The target was a DUF1697 domain-containing protein from Flavobacteriales.

Target sequence: MLKNTSLTTYISILRGINVSGKNIIKMEALRNLYTTIGFYDIHTYLQSGNVTFRALATDEQMLEQTIEQYIKKEFSLDIPVQVMNVEALKNVIHNNPFLKDETLDPSFFHVTFLKIPPAVVDLKAIESKKTEQEKMAFSGKVIYLYCPEGYGNTKLNNNFLEKRLKVTATTRNWKTTTALLQLAQETEIL

Starting minibinder: MSLFDKLIKELKKDPAFQSLYNRGNKDRDDYEDVFVDLLKKKGFSQKEIDKLLYEFVKYIAKNIFP

Here is the predicted structure of the unmutated complex.
């Protein structure tokens, strides 16, 4: 069977679904919504709104807006969505500066994806909230976090970063981030 | 006792879960990954995993992240 080379593989992440009984979206319903939009080869990972799919290549911001509009129509929820292609996610993973230090346990790595590049970054104000054991590295549209005390305990959470940077922030742990790349690459082989 | 309750009892004996819990880990995805690994080992389909994970997210919000 010939592979459909006109389609591009994308990864989308949703901000803040299925949290503490709020913004409830079942994964089967989310996959059906992506099918209704006209996307192909749709796969979800876990419950936090990680979706790989294939579509005709277009502006990723347009894909974000389309998905957001369909979610609003179907679920009556205002859910920010970020979309990236496989090469972008691959670069995010490979450029994590904490990989250079083999003493750091990757199970404590997190990646915060920013929806747009922030206009102003006050690194001192942001870094003042990290603990001495935490590490943070800002790289364009992503923030790399090392949270050895647990991400659930950090002050560098989505709400704090969104307020300081004035852009939507969605964080995923390292295992989820790398699993999404693997899932997206497996989808391309189909 | 429900299938979910039986799976939670088994999960609590899992060393990976115990490690997360004893460290006070509060990363939802880490707990979901351990539960998914258990479910895949037991041969559950992806559709079954999705349904069980939906219940599991509610469980960890109530019992781990009170």
């Amino acid at each position: 069977m010939l592979k459909n080379t006109s389609l591009t593989t994308y990864i989308s992440i949703l901000r803040g679904i299925n949290v503490s009984g709020k913004n409830i979206i079942k994964m089967e319903a989310l996959r059906n919504l992506y099918t209704t939009i006209g996307f192909y080869d749709i796969h979800t990972y876990l419950q936090s709104g990680n979706v790989t799919f294939r579509a005709l290549a277009t502006d990723e911001q347009m894909l974000e807006q389309t998905i957001e509009q369909y979610i609003k129509k179907e679920f009556s929820l205002d859910i920010p969505v970020q979309v990236m292609n496989v090469e972008a996610l691959k670069n995010v993973i490979h450029n994590n500066p904490f990989l250079k230090d083999e003493t750091l346990d990757p199970s404590f790595f997190h990646v915060t994806f920013l929806k747009i590049p922030p206009a102003v970054v006050d690194l001192k104000a942001i870094e003042s909230k990290k603990t001495e054991q935490e590490k943070m590295a800002f790289s364009g549209k992503v923030i790399y976090l090392y949270c050895p005390e647990g991400y659930g305990n950090t002050k560098l959470n989505n709400n704090f970063l969104e307020k300081r940077l004035k852009v939507t922030a969605t964080t995923r742990n390292w295992k989820t981030t790398t699993a999404l790349l693997q899932l997206a690459q497996e989808t391309e082989i189909l | 006792m429900s299938l979910f309750d039986k799976l939670i009892k088994e999960l609590k004996k899992d060393p990976a879960f115990q490690s997360l819990y004893n460290r006070g880990n509060k990363d939802r995805d880490d707990y979901e990954d351990v539960f998914v690994d258990l479910l895949k080992k037991k041969g559950f389909s992806q559709k079954e995993i999705d349904k069980l994970l939906y219940e599991f997210v509610k469980y960890i919000a109530k019992n781990i992240f009170p």

All structures and effects described here were computed, by comparing predicted interfaces, and none was measured.

The first trial, Tyr54Trp, likely made the binder neither tighter nor looser. In the binder's fourth helix, Tyr54 lay against the target's Ile24 and Lys26. The larger indole kept both and reached Asn18, to no apparent benefit, so the starting sequence remained the working design.

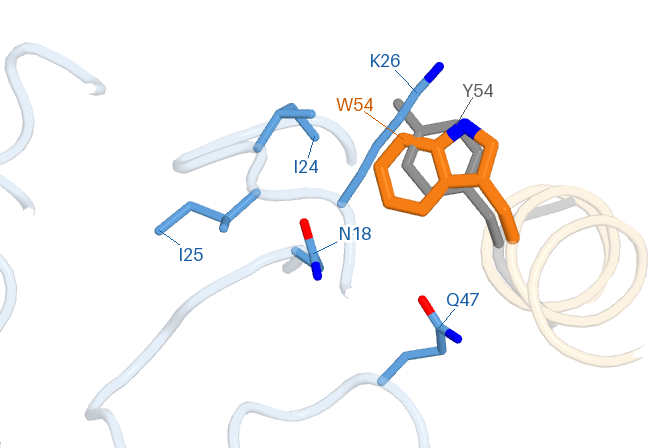
Tyr54Trp beside the target's Asn18, Ile24 and Lys26, with the old side chain gray, the new one orange and target residues blue. Throughout, dashed lines are the polar contacts of just the one model drawn; some don't hold up in repeat predictions, and the text doesn't count them.

With Gly24His, Lys26Tyr, Arg28Ser and Asp30Leu made together, the predicted interaction was preserved, and the working design stood. In the binder's loop, His24 only grazed the target's Asn153, while Tyr26 settled against Gly152. In the third helix, Ser28 gave up arginine's contacts with the target's Asn18 and Ser48, and Leu30 replaced a hydrogen bond to Asn173 with simple packing. Either those polar contacts mattered little or gains offset their loss.

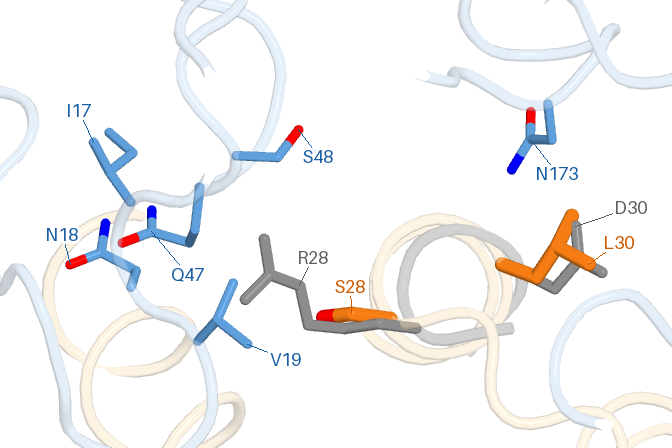
Arg28Ser and Asp30Leu near the target's Asn18, Ser48 and Asn173.

Taken alone, Arg28Gln was predicted to bind more tightly, and it entered the working design. Glutamine kept the hydrogen bond to the backbone of the target's Asn18 but left Ser48, and the binder's Ala61 came to rest on the target's Ser20. A smaller, neutral donor may have supplied that bond without the cost of confining a charged arginine.

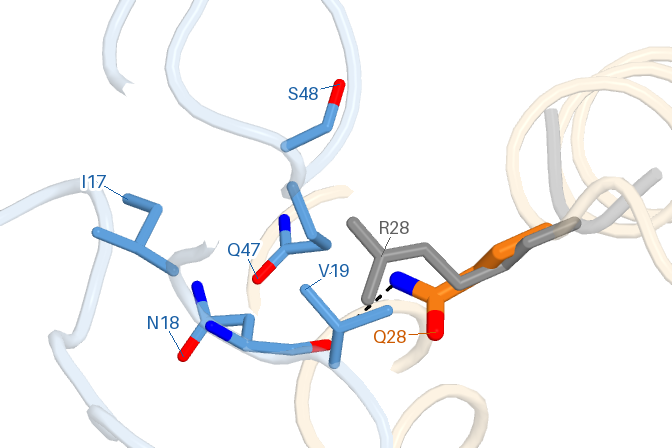
Arg28Gln with the target's Asn18, Val19 and Ser48.

The pair Val36Gln and Asp50Glu gave a stronger binder in the model, and both swaps were kept. Gln36, in the third helix, merely brushed the target's Tyr45 and Leu46. Glu50, in the fourth, retained the salt bridge to the target's Arg31 and, being a methylene longer, also met Met27. Elsewhere, the binder's Arg23 gained contact with the target's Phe108. Neither swap was tested separately, so the credit could not be assigned.

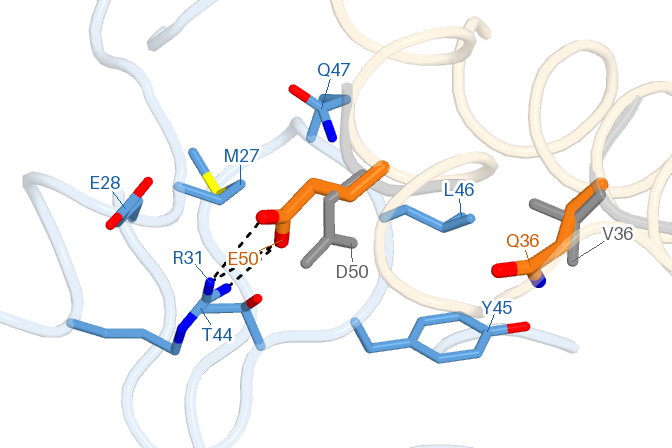
Asp50Glu and Val36Gln near the target's Met27, Arg31, Tyr45 and Leu46.

Leu53Val with Ala61Ile likely made the binder much looser than the working design, and both were dropped. These fourth-helix positions still touched the target's Gln47 and Ser20, respectively, and the binder's Tyr54 even gained contact with Gln47, so the contacts did not explain the loss. Beta-branched residues suit helices less well than leucine or alanine, which may have contributed.

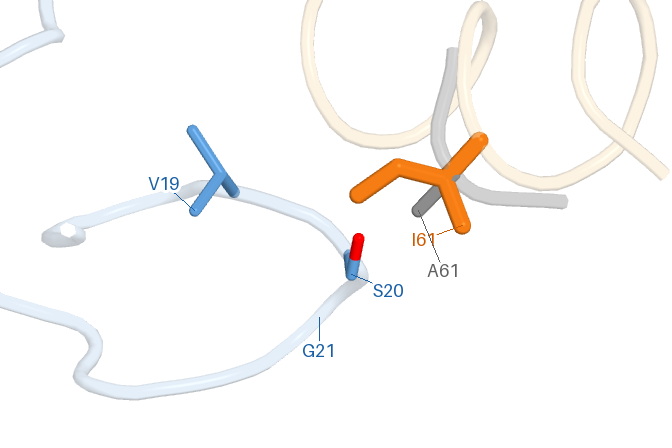
Ala61Ile facing the target's Val19, Ser20 and Gly21.

Once Glu32Trp was made, the modelled interaction was badly undermined, and the swap was discarded. From the third helix, Glu32 had lain along the target's Leu46 and Gln47 and hydrogen-bonded to the Gln47 backbone. Tryptophan extended the packing to Ser48 but lost that bond. Despite some new contacts elsewhere, the binder's Gln28 let go of the target's Asn18, and Asp29 of Leu46 and Thr176, suggesting that the ring had displaced its neighbours.

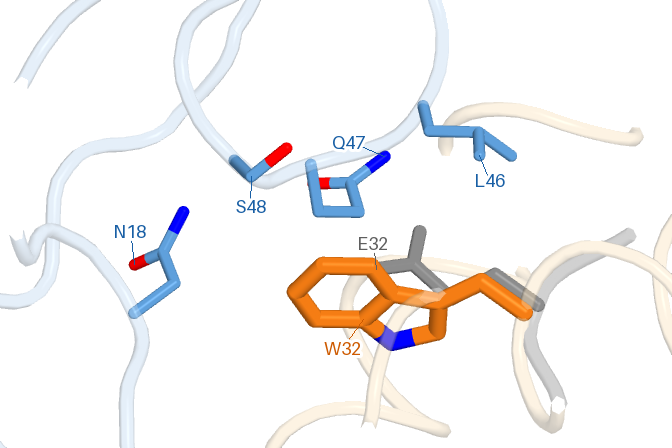
Glu32Trp against the target's Leu46, Gln47 and Ser48.

On its own, Asp33Glu was expected to tighten binding, and it joined the working design. In the third helix, aspartate had hydrogen-bonded to the target's Tyr45 and leaned on Lys175. Glutamate kept these, touched Leu46, and added hydrogen bonds to Asn173 and to both the side chain and backbone of Thr176. The binder's Arg23, Asp27 and Gln28 also picked up the target's Asn153, Tyr151 and Val19, respectively. The extra length probably let the helix seat better.

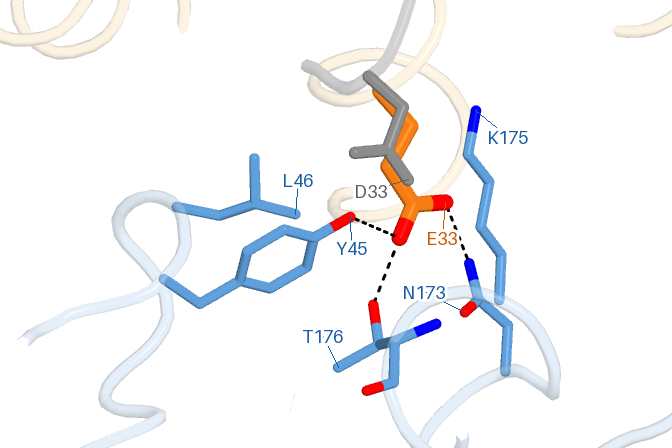
Asp33Glu among the target's Tyr45, Leu46, Asn173, Lys175 and Thr176.

The Pro66Asn variant was predicted to be an equally effective binder and was not adopted. Neither residue, at the binder's C-terminus, made lasting contact with the target.

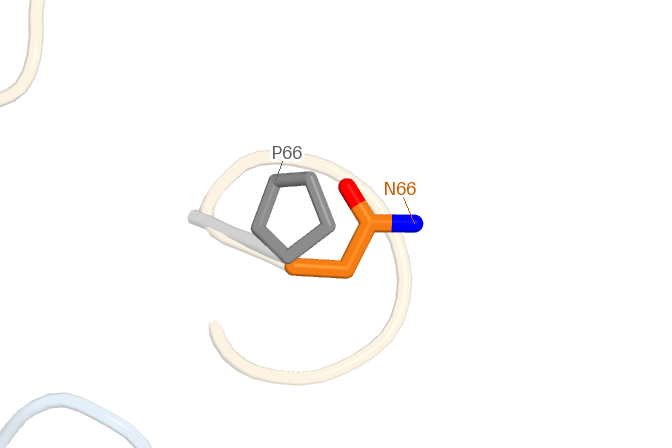
Pro66Asn, with no target residue near enough to be drawn.

Glu33Gln likely left affinity about where it was, so glutamate stayed. The amide kept only the contacts aspartate had made, with the target's Tyr45 and Lys175. The charge and additional hydrogen bonds of Glu33 therefore seemed dispensable. The length shared by glutamate and glutamine was the better guess at their advantage, though the contacts did not show why.

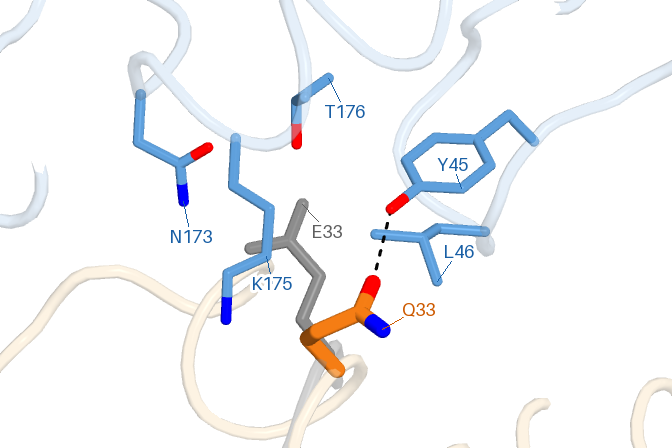
Glu33Gln with the target's Tyr45, Asn173, Lys175 and Thr176.

With Glu50Lys in place, the computed interaction weakened, and the working design kept its glutamate. Lysine lost the contact with the target's Met27 and put a positive charge beside Arg31, where there had been a salt bridge. Trading attraction for repulsion was the natural explanation.

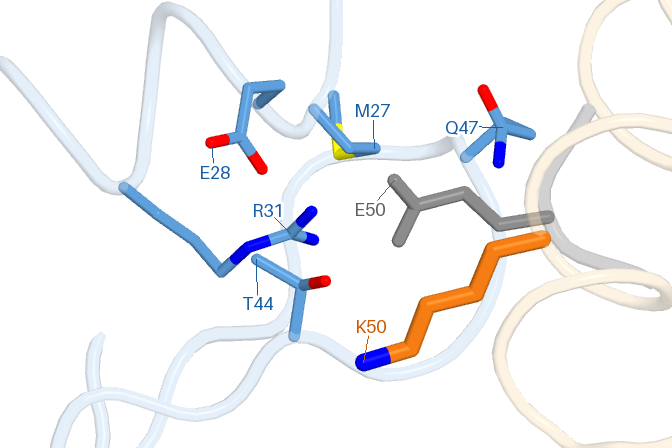
Glu50Lys near the target's Met27 and Arg31.

Taken together, Asp29Ala, Leu53Val, Tyr54Arg and Ala61His were predicted to bind far less tightly, and none was kept. Alanine removed the third helix's hydrogen bonds from position 29 to the target's Ser48 and Thr176. Val53 fell short of the target's Leu46, and Arg54 left Ile24 while bringing like charge close to Lys26. His61 did gain a hydrogen bond to the target's Ser20 backbone, but the binder's Arg23, Glu50 and Val57 each lost a contact. No single swap could be blamed.

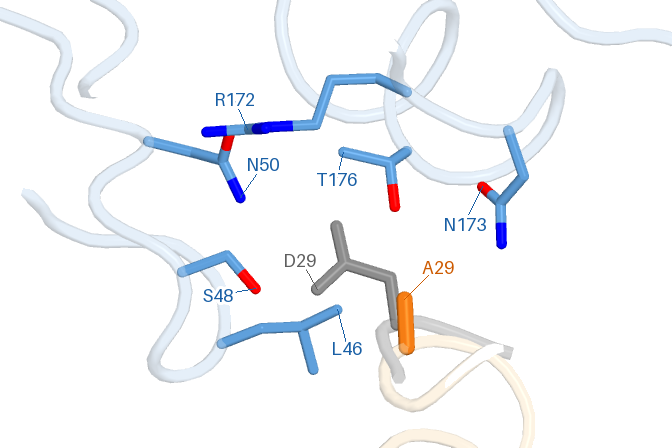
Asp29Ala beside the target's Leu46, Ser48, Asn173 and Thr176.

The combination of Asp14Asn, Asn25Asp, Phe56Leu and Lys58Phe was a stronger binder by prediction and became the working design. Binder positions 14 and 56 had no stable target contact before or after, and loop position 25 still only skimmed the target's Gly150, Tyr151 and Gly152. In the fourth helix, Phe58 met the target's Ile24, which lysine had not engaged, and Val57 gained Asn18. The new hydrophobic contact was a plausible cause, but it was never isolated.

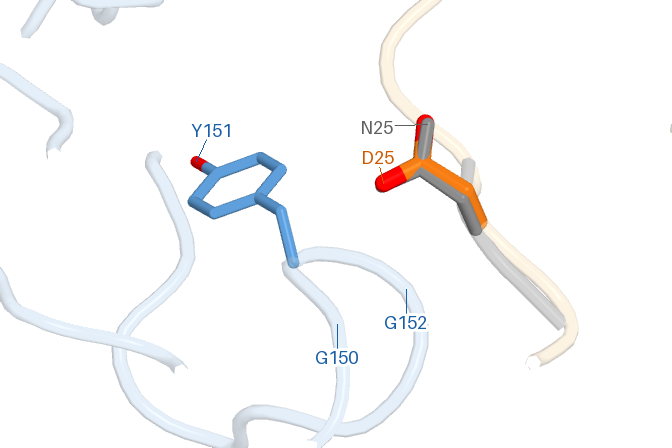
Asn25Asp next to the target's Gly150, Tyr151 and Gly152.

Glu32Gln, Glu33Tyr, Tyr54Phe and Ala61Pro together likely loosened binding and were set aside. Gln32 lost the hydrogen bond to the target's Gln47 backbone, and Tyr33 kept only its contact with Lys175. Phe54 added Gln47 and Pro61 still touched Ser20, although proline tends to disrupt a helix. The binder's Asp27 gained a bond to the target's Asn173, but Asp37 lost its salt bridge to Lys175 and Leu53 slipped off Leu46. Any of the swaps could have contributed.

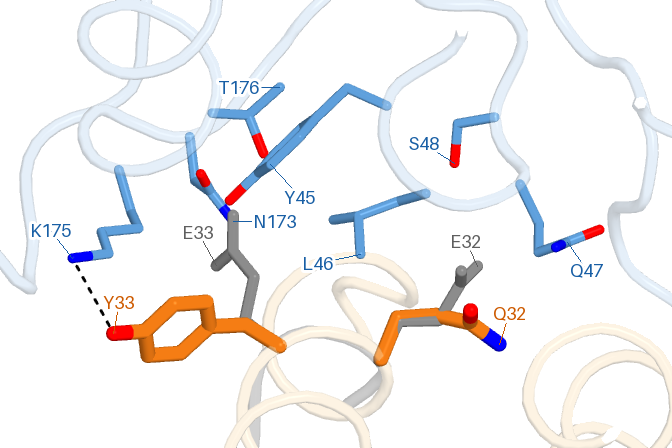
Glu33Tyr and Glu32Gln near the target's Tyr45, Gln47, Lys175 and Thr176.

Once Gly24Leu and Leu53Phe were introduced, the predicted interaction suffered severely, and the working design was unchanged. Leu24 lost glycine's faint contact with the target's Gly152, and Phe53 kept Gln47 but lost Leu46. Hydrogen bonds from the binder's Arg23, Glu33 and Glu50 to the target's Asn153, Thr176 and Gln47 also disappeared. Histidine had been tolerated at position 24 in an earlier combination, so suspicion fell more on the bulky Phe53, without proof.

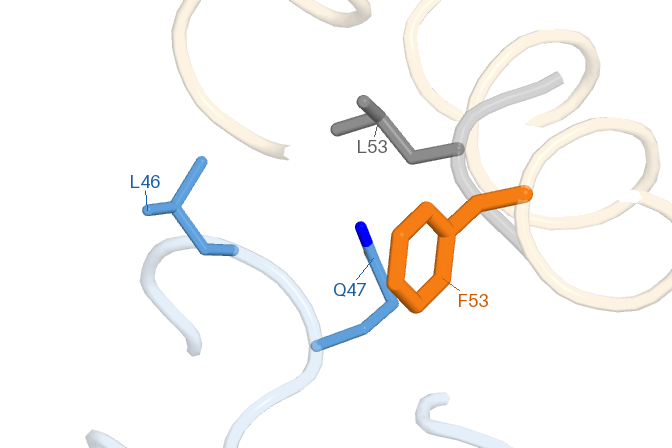
Leu53Phe against the target's Leu46 and Gln47.

Val57Tyr alone was expected to bind much less tightly and was rejected. From the fourth helix, valine had nestled against the target's Asn18 and Gln47. Tyrosine kept Asn18, reached Val19, Gly21 and Ile24, and hydrogen-bonded to the backbone of Gly21 and Lys22. However, it left Gln47, and the binder's Glu50 lost its backbone hydrogen bond to that residue. The ring may have shifted the helix, costing more than its new contacts returned.

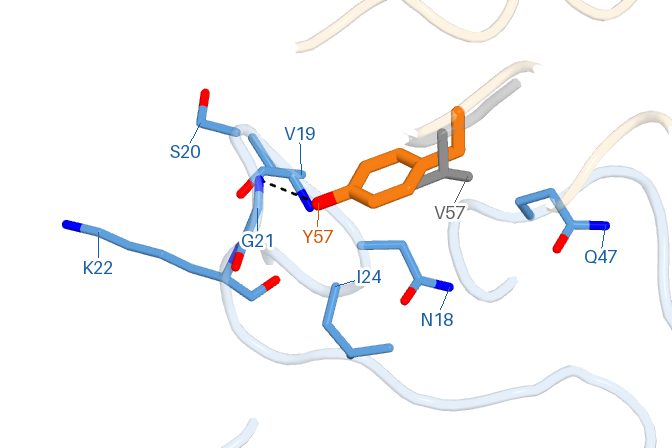
Val57Tyr along the target's Asn18, Val19, Gly21, Lys22, Ile24 and Gln47.

The best design carried Asp14Asn, Asn25Asp, Arg28Gln, Asp33Glu, Val36Gln, Asp50Glu, Phe56Leu and Lys58Phe. It was predicted to bind far better than the starting design, through a confidently modelled interface.

Final sequence: MSLFDKLIKELKKNPAFQSLYNRGDKDQDDYEEVFQDLLKKKGFSQKEIEKLLYELVFYIAKNIFP

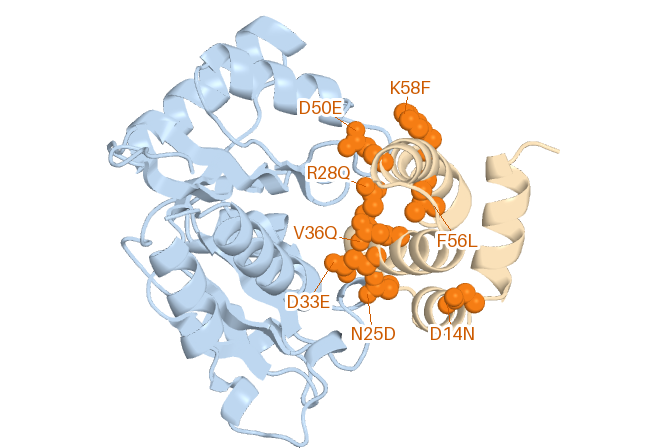
The final complex, with the target pale blue, the binder pale orange and side chains that differ from the start as orange spheres.

Overall, the predictions favored a binder whose third and fourth helices fitted closely around the target's Leu46 and Gln47. In the third helix, that meant glutamine over arginine at position 28, Glu32 bonded to the Gln47 backbone, and glutamate or glutamine at 33. Asp29, facing the target's Ser48 and Thr176, and Asp37, facing Lys175, completed this polar surface, though neither was tested alone.

In the fourth helix, the predictions favored an acid at 50 opposite the target's Arg31, a compact valine at 57, and tyrosine or tryptophan at 54. Phe58 against the target's Ile24, along with Leu53 and Ala61, also looked worth keeping, on evidence from combined swaps only. The things to avoid were a positive charge beside the target's Arg31 and large rings at binder positions 32 and 57, where added contacts came with much weaker predicted binding.